# Fitting a nanobody to an acidic surface of a Gyd domain protein

A surface rich in carboxylates is costly to cover, because every charged group that loses its water needs a polar partner in return. This site on a Gyd domain protein from Halobacteriales posed that problem across a helix and an adjoining strand, where acidic side chains lay among hydrophobic ones. All structures and binding effects described here came from computational prediction, and none was measured at the bench.

Target sequence: MQTWVALVEVVDGEFQDLQELASLWGDINIELEEVDAELQETYALLGRYDFLVVFEAPDRESVFEVSLAAERHGLDMDSMEGVPIEDFGGLVGE

Starting nanobody (VHH): DVQLQASGGGSVQAGGSLRLSCVASQNILFMMSQGWYRQVPGSQRERVALISNRRTSYAGSVEGRFTISRDNAKNSIYLQMNNLKPEDSAVYYCRAHLSGAYWGQGTQVTVSS

Predicted structure:
Amino acid sequence: MQTWVALVEVVDGEFQDLQELASLWGDINIELEEVDAELQETYALLGRYDFLVVFEAPDRESVFEVSLAAERHGLDMDSMEGVPIEDFGGLVGE
Amino acid sequence: DVQLQASGGGSVQAGGSLRLSCVASQNILFMMSQGWYRQVPGSQRERVALISNRRTSYAGSVEGRFTISRDNAKNSIYLQMNNLKPEDSAVYYCRAHLSGAYWGQGTQVTVSS
């Protein structure tokens, strides 16, 4: 399982309020679980992006499926692989 | 701070039924997903059922026998467990996904032959 961080924009959708928009992530989380991915953190943002999410996925194919799931809901994900900071400890300690 | 409280566990003979309940401390369940998980000692916690506004999902081993539901007015989620089998014996946990994951304390389910 690898950790991914995504900045998310709403690019296509007809939403009545922020609560309706936020509830999409519950539906998306279930869709992610069907491809062995899982949402870990979800935050609404003020500014350029609308959400920040952290998710886990087993491989790159699953990450593409996560992006497709978001796209089906009118969301665009800019995903970046996260590496736990402690994984750098082995390199530094040498 | 969101707290979850699970209840409804107990002992039952194979073929029997139980209903688990999980009460959240705040009226926010409608915005995210929730689920039930179970764990046998020495094993990883496994997903049993998930629910959101528009979707439910079940592990294959419980599909057709278990039903997850939610009552937003009572800040509660439920797991109706029918036709219980000994392999369903485990500690059951409820979970809510908000800005992170929140877990309730477990409730023991024991199914005897």

Residues were numbered sequentially along each chain, without an antibody numbering scheme. Initially, binder Arg47, Arg54, Arg55 and Arg95 formed salt bridges with target Glu33, Asp27, Glu31 and Glu38, respectively. Each design was made from the best so far, the incumbent, and compared with it.

## 1. S52D

With S52D, predicted binding was much weaker. Binder Ser52, in CDR2, had lain against target Gly26, Asp27 and Ile30 and hydrogen-bonded to Asp27. The variant could not be placed reliably, plausibly because a hydrogen-bond donor had become a carboxylate facing another carboxylate.

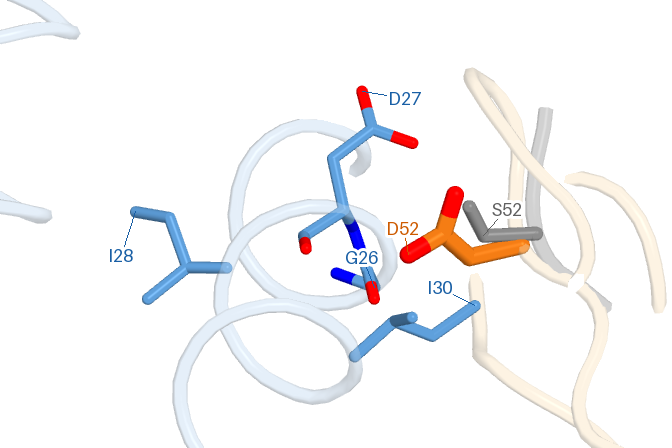
S52D, laid onto the earlier design's pose, with the old side chain gray, the new one orange and target Gly26, Asp27, Ile28 and Ile30 blue. Only one of the repeated predictions is pictured each time, with dashes for its possible hydrogen bonds; the description keeps to bonds found in a majority of the models.

## 2. L50V/L98G

L50V/L98G sharply reduced predicted binding. Binder Leu50 in CDR2 had rested on target Ile30 and Glu33, while Leu98 in CDR3 only grazed target Thr42. No dependable complex emerged. Lost packing at position 50 was a possible cause, although neither edit was tested alone.

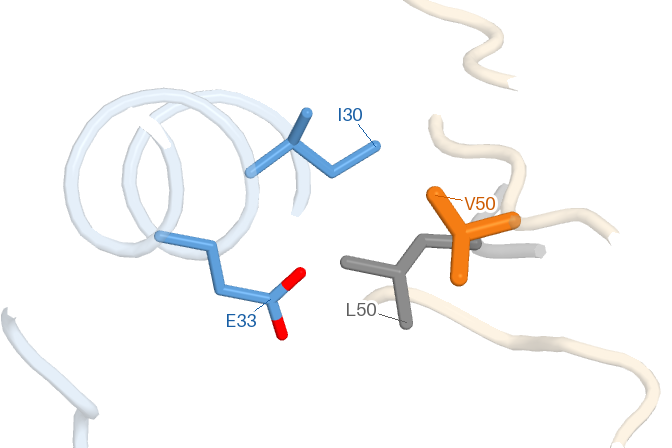
L50V beside target Ile30 and Glu33.

## 3. S99I

Computed binding went down steeply with S99I. Binder Ser99, in CDR3, had sat against target Tyr43, and the variant's placement was uncertain. A bulky, branched side chain may not have fitted so near the target strand.

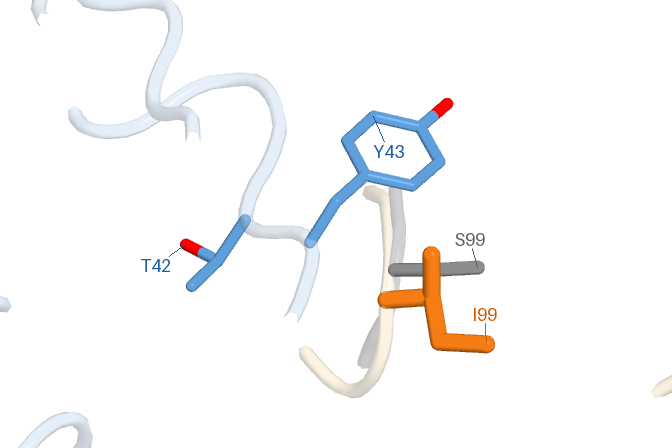
S99I beside target Thr42 and Tyr43.

## 4. S33V

S33V left predicted binding essentially unchanged and was not kept. Binder Ser33, in CDR1, had contacted target Gly26 and hydrogen-bonded to Asn29, whereas valine leaned on Asn29 and Ile30. Neighbouring binder residues gained contacts with target Leu18, Gln19 and Thr42, perhaps offsetting the lost hydrogen bond.

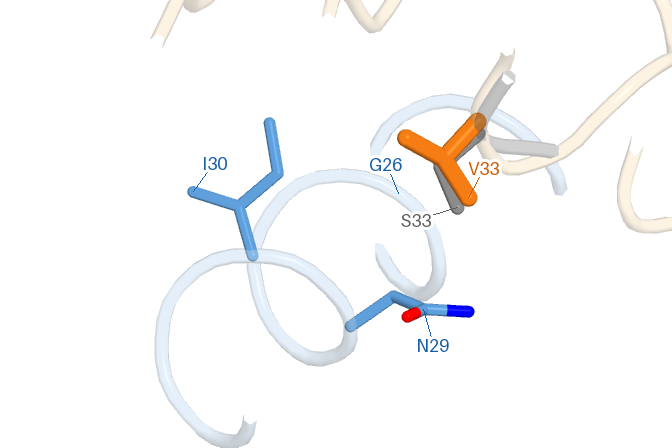
S33V among target Gly26, Asn29 and Ile30.

## 5. L50A/S99N

Under L50A/S99N, the modelled interface deteriorated badly. Alanine removed most of the binder side chain that had covered target Ile30 and Glu33, and asparagine enlarged the one beside target Tyr43. With no trustworthy structure for the pair, either edit could have been responsible.

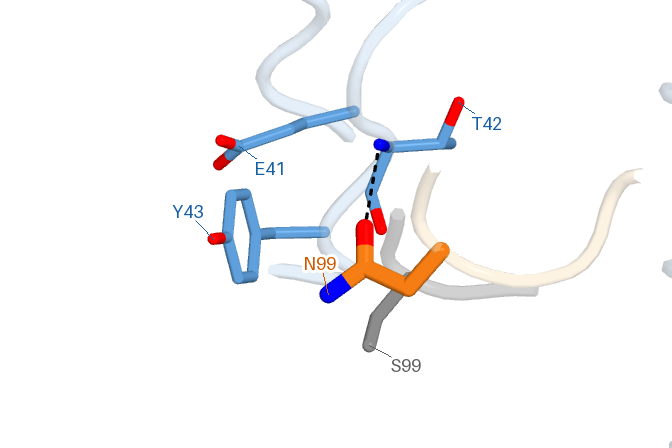
S99N near target Glu41, Thr42 and Tyr43.

## 6. R54Y/H97K

R54Y/H97K weakened predicted binding. Tyrosine could not reproduce the salt bridge from binder Arg54, in CDR2, to target Asp27. Binder His97, in CDR3, had only brushed target Asn29, Glu38 and Leu39. The variant's position was unresolved, as was the share of each edit.

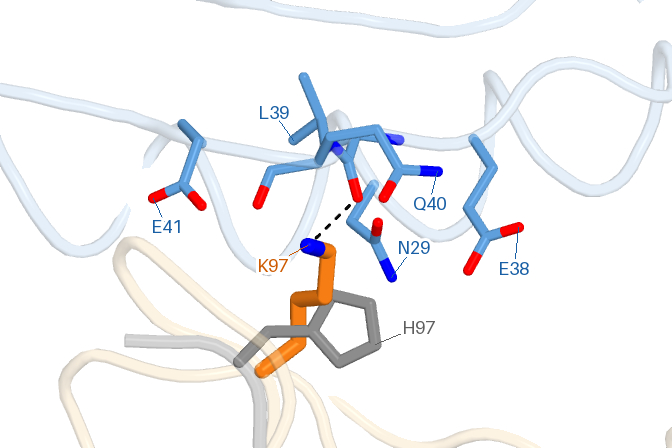
H97K with target Asn29, Glu38, Leu39, Gln40 and Glu41.

## 7. S99K

Predicted binding was reduced by S99K. Lysine replaced the small serine beside target Tyr43, and no convincing arrangement was found. Although positive charge generally suits an acidic target, the longer chain may have mattered more here.

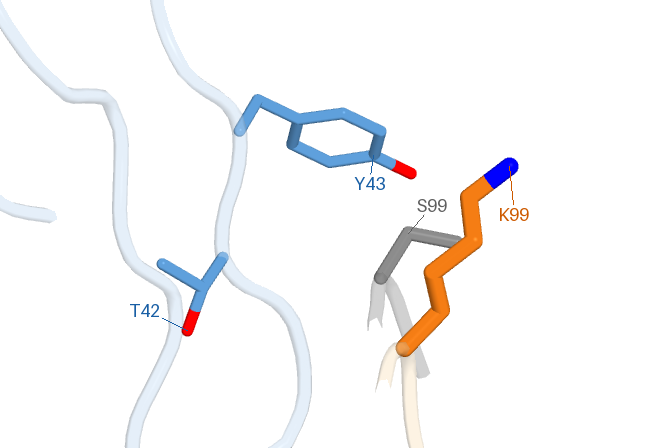
S99K next to target Thr42 and Tyr43.

## 8. N53L/R55S

N53L/R55S was expected to hurt binding. In CDR2, binder Asn53 had skimmed target Ser23 and Asp27, and leucine settled more firmly on Ser23. Binder Ser55 retained the contact with target Ile30 but lost arginine's packing and salt bridge with Glu31. That loss probably outweighed the gains, which included binder Met32 reaching target Thr42, but the edits were not separated.

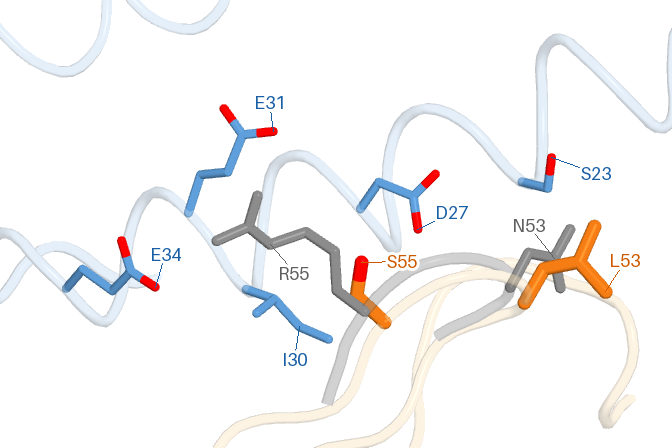
R55S and N53L with target Ser23, Asp27, Ile30, Glu31 and Glu34.

## 9. I51T/R54N

After I51T/R54N, computed binding stayed about level, and the starting design remained the incumbent. Binder position 51 was marginal to target Ile30 with either side chain. Binder Asn54 gave up the salt bridge but still touched and hydrogen-bonded to target Asp27, while binder Asn53 gained a hydrogen bond to target Ser23. A neutral polar partner for Asp27 thus seemed adequate in this setting.

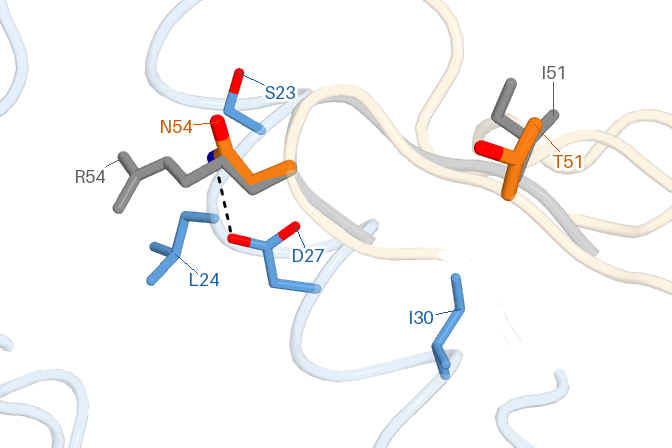
R54N and I51T with target Ser23, Leu24, Asp27 and Ile30.

## 10. S33H/S99G

S33H/S99G made predicted binding far weaker. The replaced binder serines had met target Gly26 and Asn29 from position 33, and Tyr43 from position 99. The variant had no well-defined placement. Histidine might have crowded the helix, or glycine loosened CDR3, and this design could not distinguish the two.

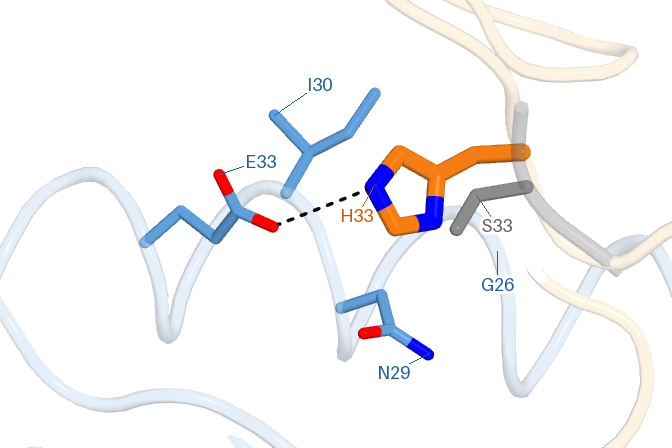
S33H among target Gly26, Asn29, Ile30 and Glu33.

## 11. F30L

F30L improved predicted binding and gave a new incumbent. Binder Phe30, in CDR1, had contacted target Gln19, whereas leucine reached Leu18 as well. Its flexible aliphatic chain perhaps fitted this end of the helix better than a flat ring. Elsewhere, binder Met32 gained contact with target Thr42 and binder Asn53 and Arg54 engaged target Ser23, though binder Ser33 left target Gly26.

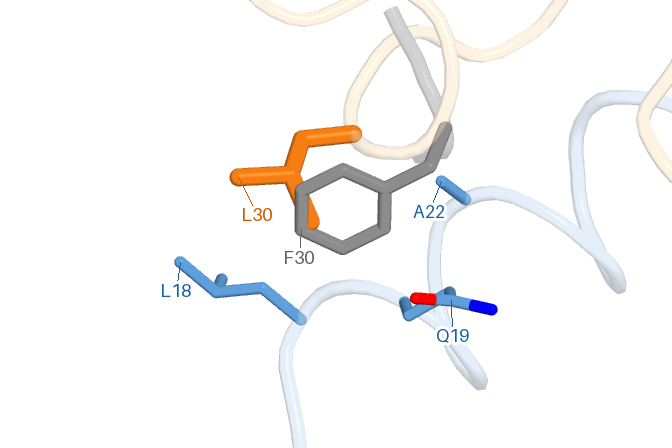
F30L beside target Leu18, Gln19 and Ala22.

## 12. M32F/G100R

With M32F/G100R, computed binding went up, and both edits were carried forward. Binder Met32, in CDR1, had touched target Trp25 and Thr42. Phenylalanine added Ala22 and Leu39, spanning a largely hydrophobic patch between helix and strand. Binder Arg100, like the glycine before it, only grazed target Gln40, and binder Arg95 lost its salt bridge to target Glu38. The contacts suggested the ring as the likelier contributor, without excluding the added charge.

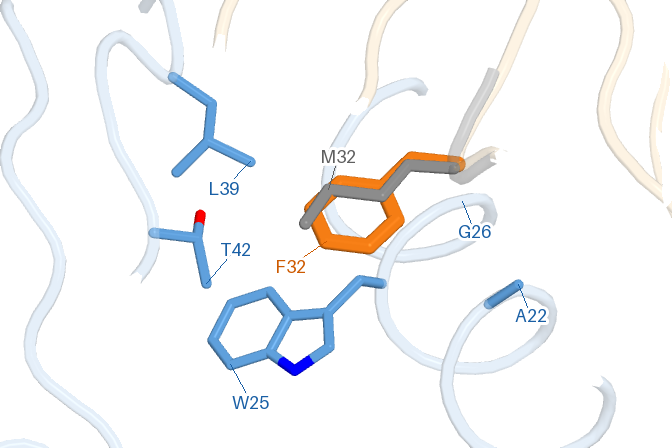
M32F among target Ala22, Trp25, Gly26, Leu39 and Thr42.

## 13. S33Q

The modelled interface deteriorated greatly with S33Q. Glutamine still touched target Asn29 but lacked serine's hydrogen bond, and binder Leu29 lost contact with target Gln19. The longer chain may have displaced CDR1. Recovery of the bridge from binder Arg95 to target Glu38 did not compensate.

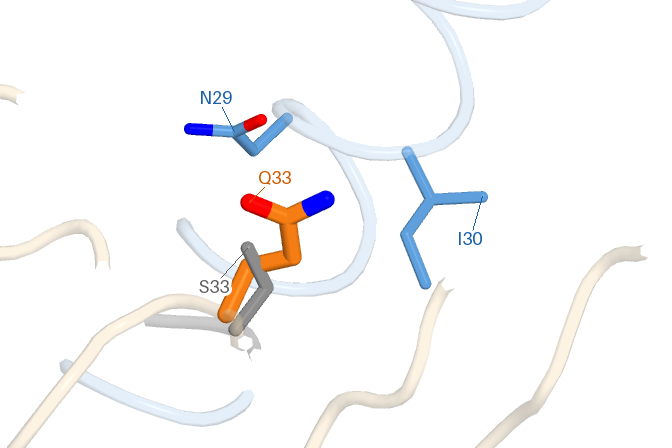
S33Q beside target Asn29 and Ile30.

## 14. R54G/S57P

R54G/S57P was expected to hurt binding severely. Binder Arg54 had bonded to the backbone of target Ser23 and paired with Asp27, while binder Ser57 had hydrogen-bonded to target Glu34. Neither replacement offered a polar side chain, and either might have reshaped CDR2, but the predicted complex was too uncertain to tell.

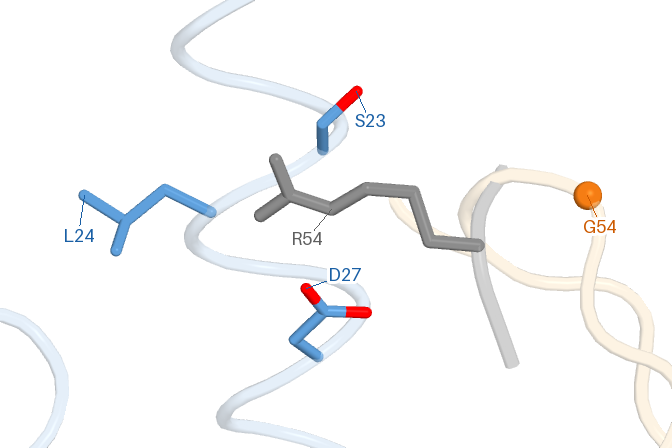
R54G near target Ser23, Leu24 and Asp27.

## 15. F32Y

F32Y greatly reduced predicted binding. Tyrosine kept the ring's contacts with target Ala22, Trp25 and Thr42 but lost Leu39, and binder Arg55 lost its packing against target Glu31. The added hydroxyl was probably too polar or too bulky for the hydrophobic patch.

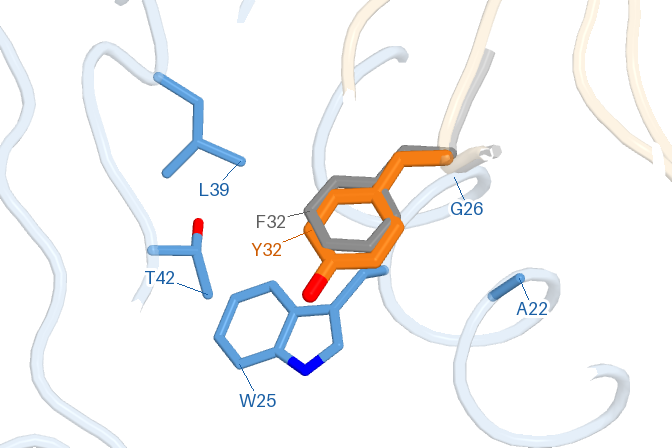
F32Y among target Ala22, Trp25, Gly26, Leu39 and Thr42.

## 16. F32I/R100N

Predicted binding was weaker with F32I/R100N. Isoleucine held target Trp25, Leu39 and Thr42 but exchanged Ala22 for Asn29, while binder Asn100 remained peripheral. Other binder residues lost interactions with target Glu31, Glu33 and Glu34 and gained them with Glu38 and Gln40. Either the altered shape or the missing charge could have prompted this shift.

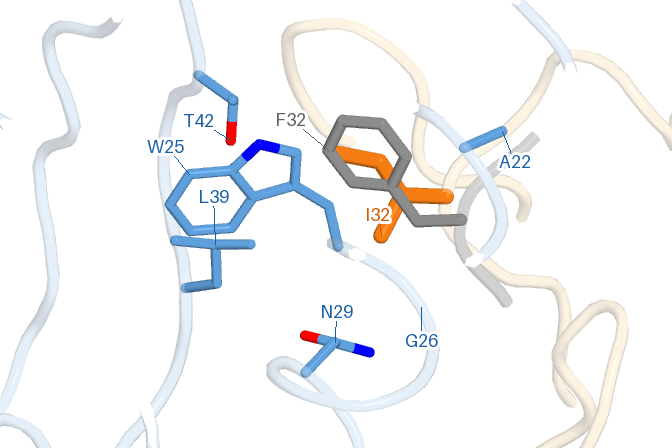
F32I with target Ala22, Trp25, Gly26, Asn29, Leu39 and Thr42.

## 17. A101I

A101I made no appreciable difference to computed binding and was set aside. Binder Ala101, in CDR3, had lacked a consistent partner, whereas isoleucine reached target Glu38. Binder Arg95 and His97 gained polar interactions with target Glu38 and Asn29, but binder Ser57 lost its bond to target Glu34, so the changes may have cancelled.

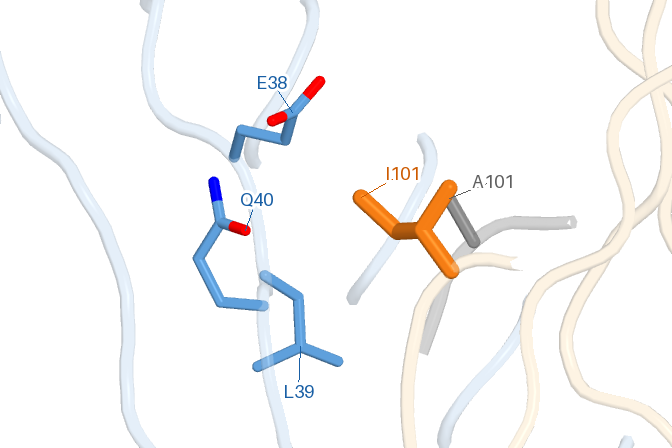
A101I beside target Glu38, Leu39 and Gln40.

## 18. S99G

S99G strengthened predicted binding and was kept. Glycine preserved serine's main-chain pairing with target Thr42 and added a hydrogen bond from its own backbone to that residue. Binder Arg95 regained target Glu38, although binder Phe32 lost target Ala22. Removing the side chain probably let CDR3 lie more comfortably along the strand. In hindsight, this implicated histidine in design 10, albeit on a different background.

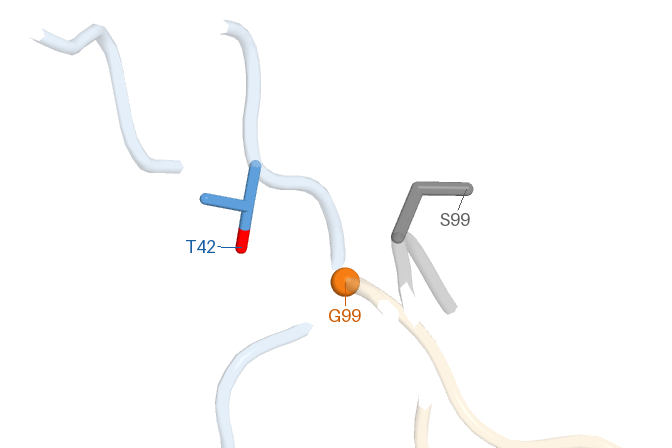
S99G next to target Thr42.

## The resulting nanobody

Design 18 was the best overall. It carried F30L/M32F/S99G/G100R, and its confidently modelled complex had far stronger predicted binding than the start.

Final sequence: DVQLQASGGGSVQAGGSLRLSCVASQNILLMFSQGWYRQVPGSQRERVALISNRRTSYAGSVEGRFTISRDNAKNSIYLQMNNLKPEDSAVYYCRAHLGRAYWGQGTQVTVSS

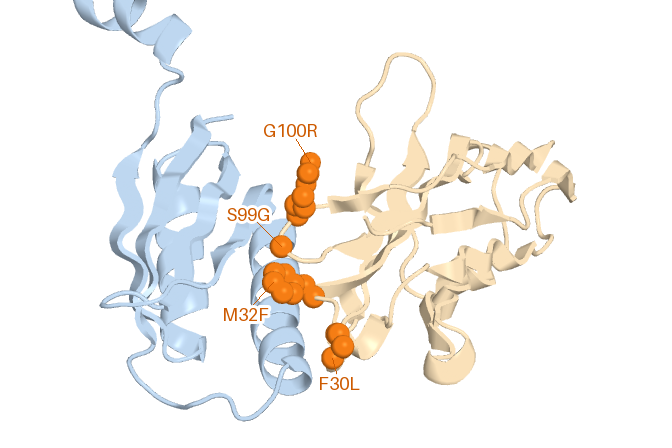
The whole final complex, with the target pale blue, the binder pale orange and the side chains that differ from the start as orange spheres.

## What this target wanted from a binder

The predictions favoured well-fitted hydrophobic side chains in CDR1: leucine at binder position 30 against target Leu18 and Gln19, and phenylalanine at 32 against target Trp25, Leu39 and Thr42. Binder Leu50 covered target Ile30, and both designs that shortened it fared poorly, though each carried another edit.

Where the chains approached closely, the models preferred small residues. Binder Gly99 bonded through its backbone to target Thr42, Ser52 lay against target Gly26, and position 33 accepted serine or valine beside target Asn29.

The acidic residues were met by binder Arg47 and Arg95 at target Glu33, Arg95 at target Glu38, Arg55 at target Glu31 and Glu34, and Arg54 at target Asp27, where asparagine also appeared tolerable. The value of binder Arg100 was never isolated.

The predictions argued against a carboxylate at binder position 52, a ring hydroxyl at 32, long or bulky side chains at 33 and enlargement at 99. Less certainly, since the edits were paired, they also discouraged giving up Arg55 or the polar contacts at 54 and 57.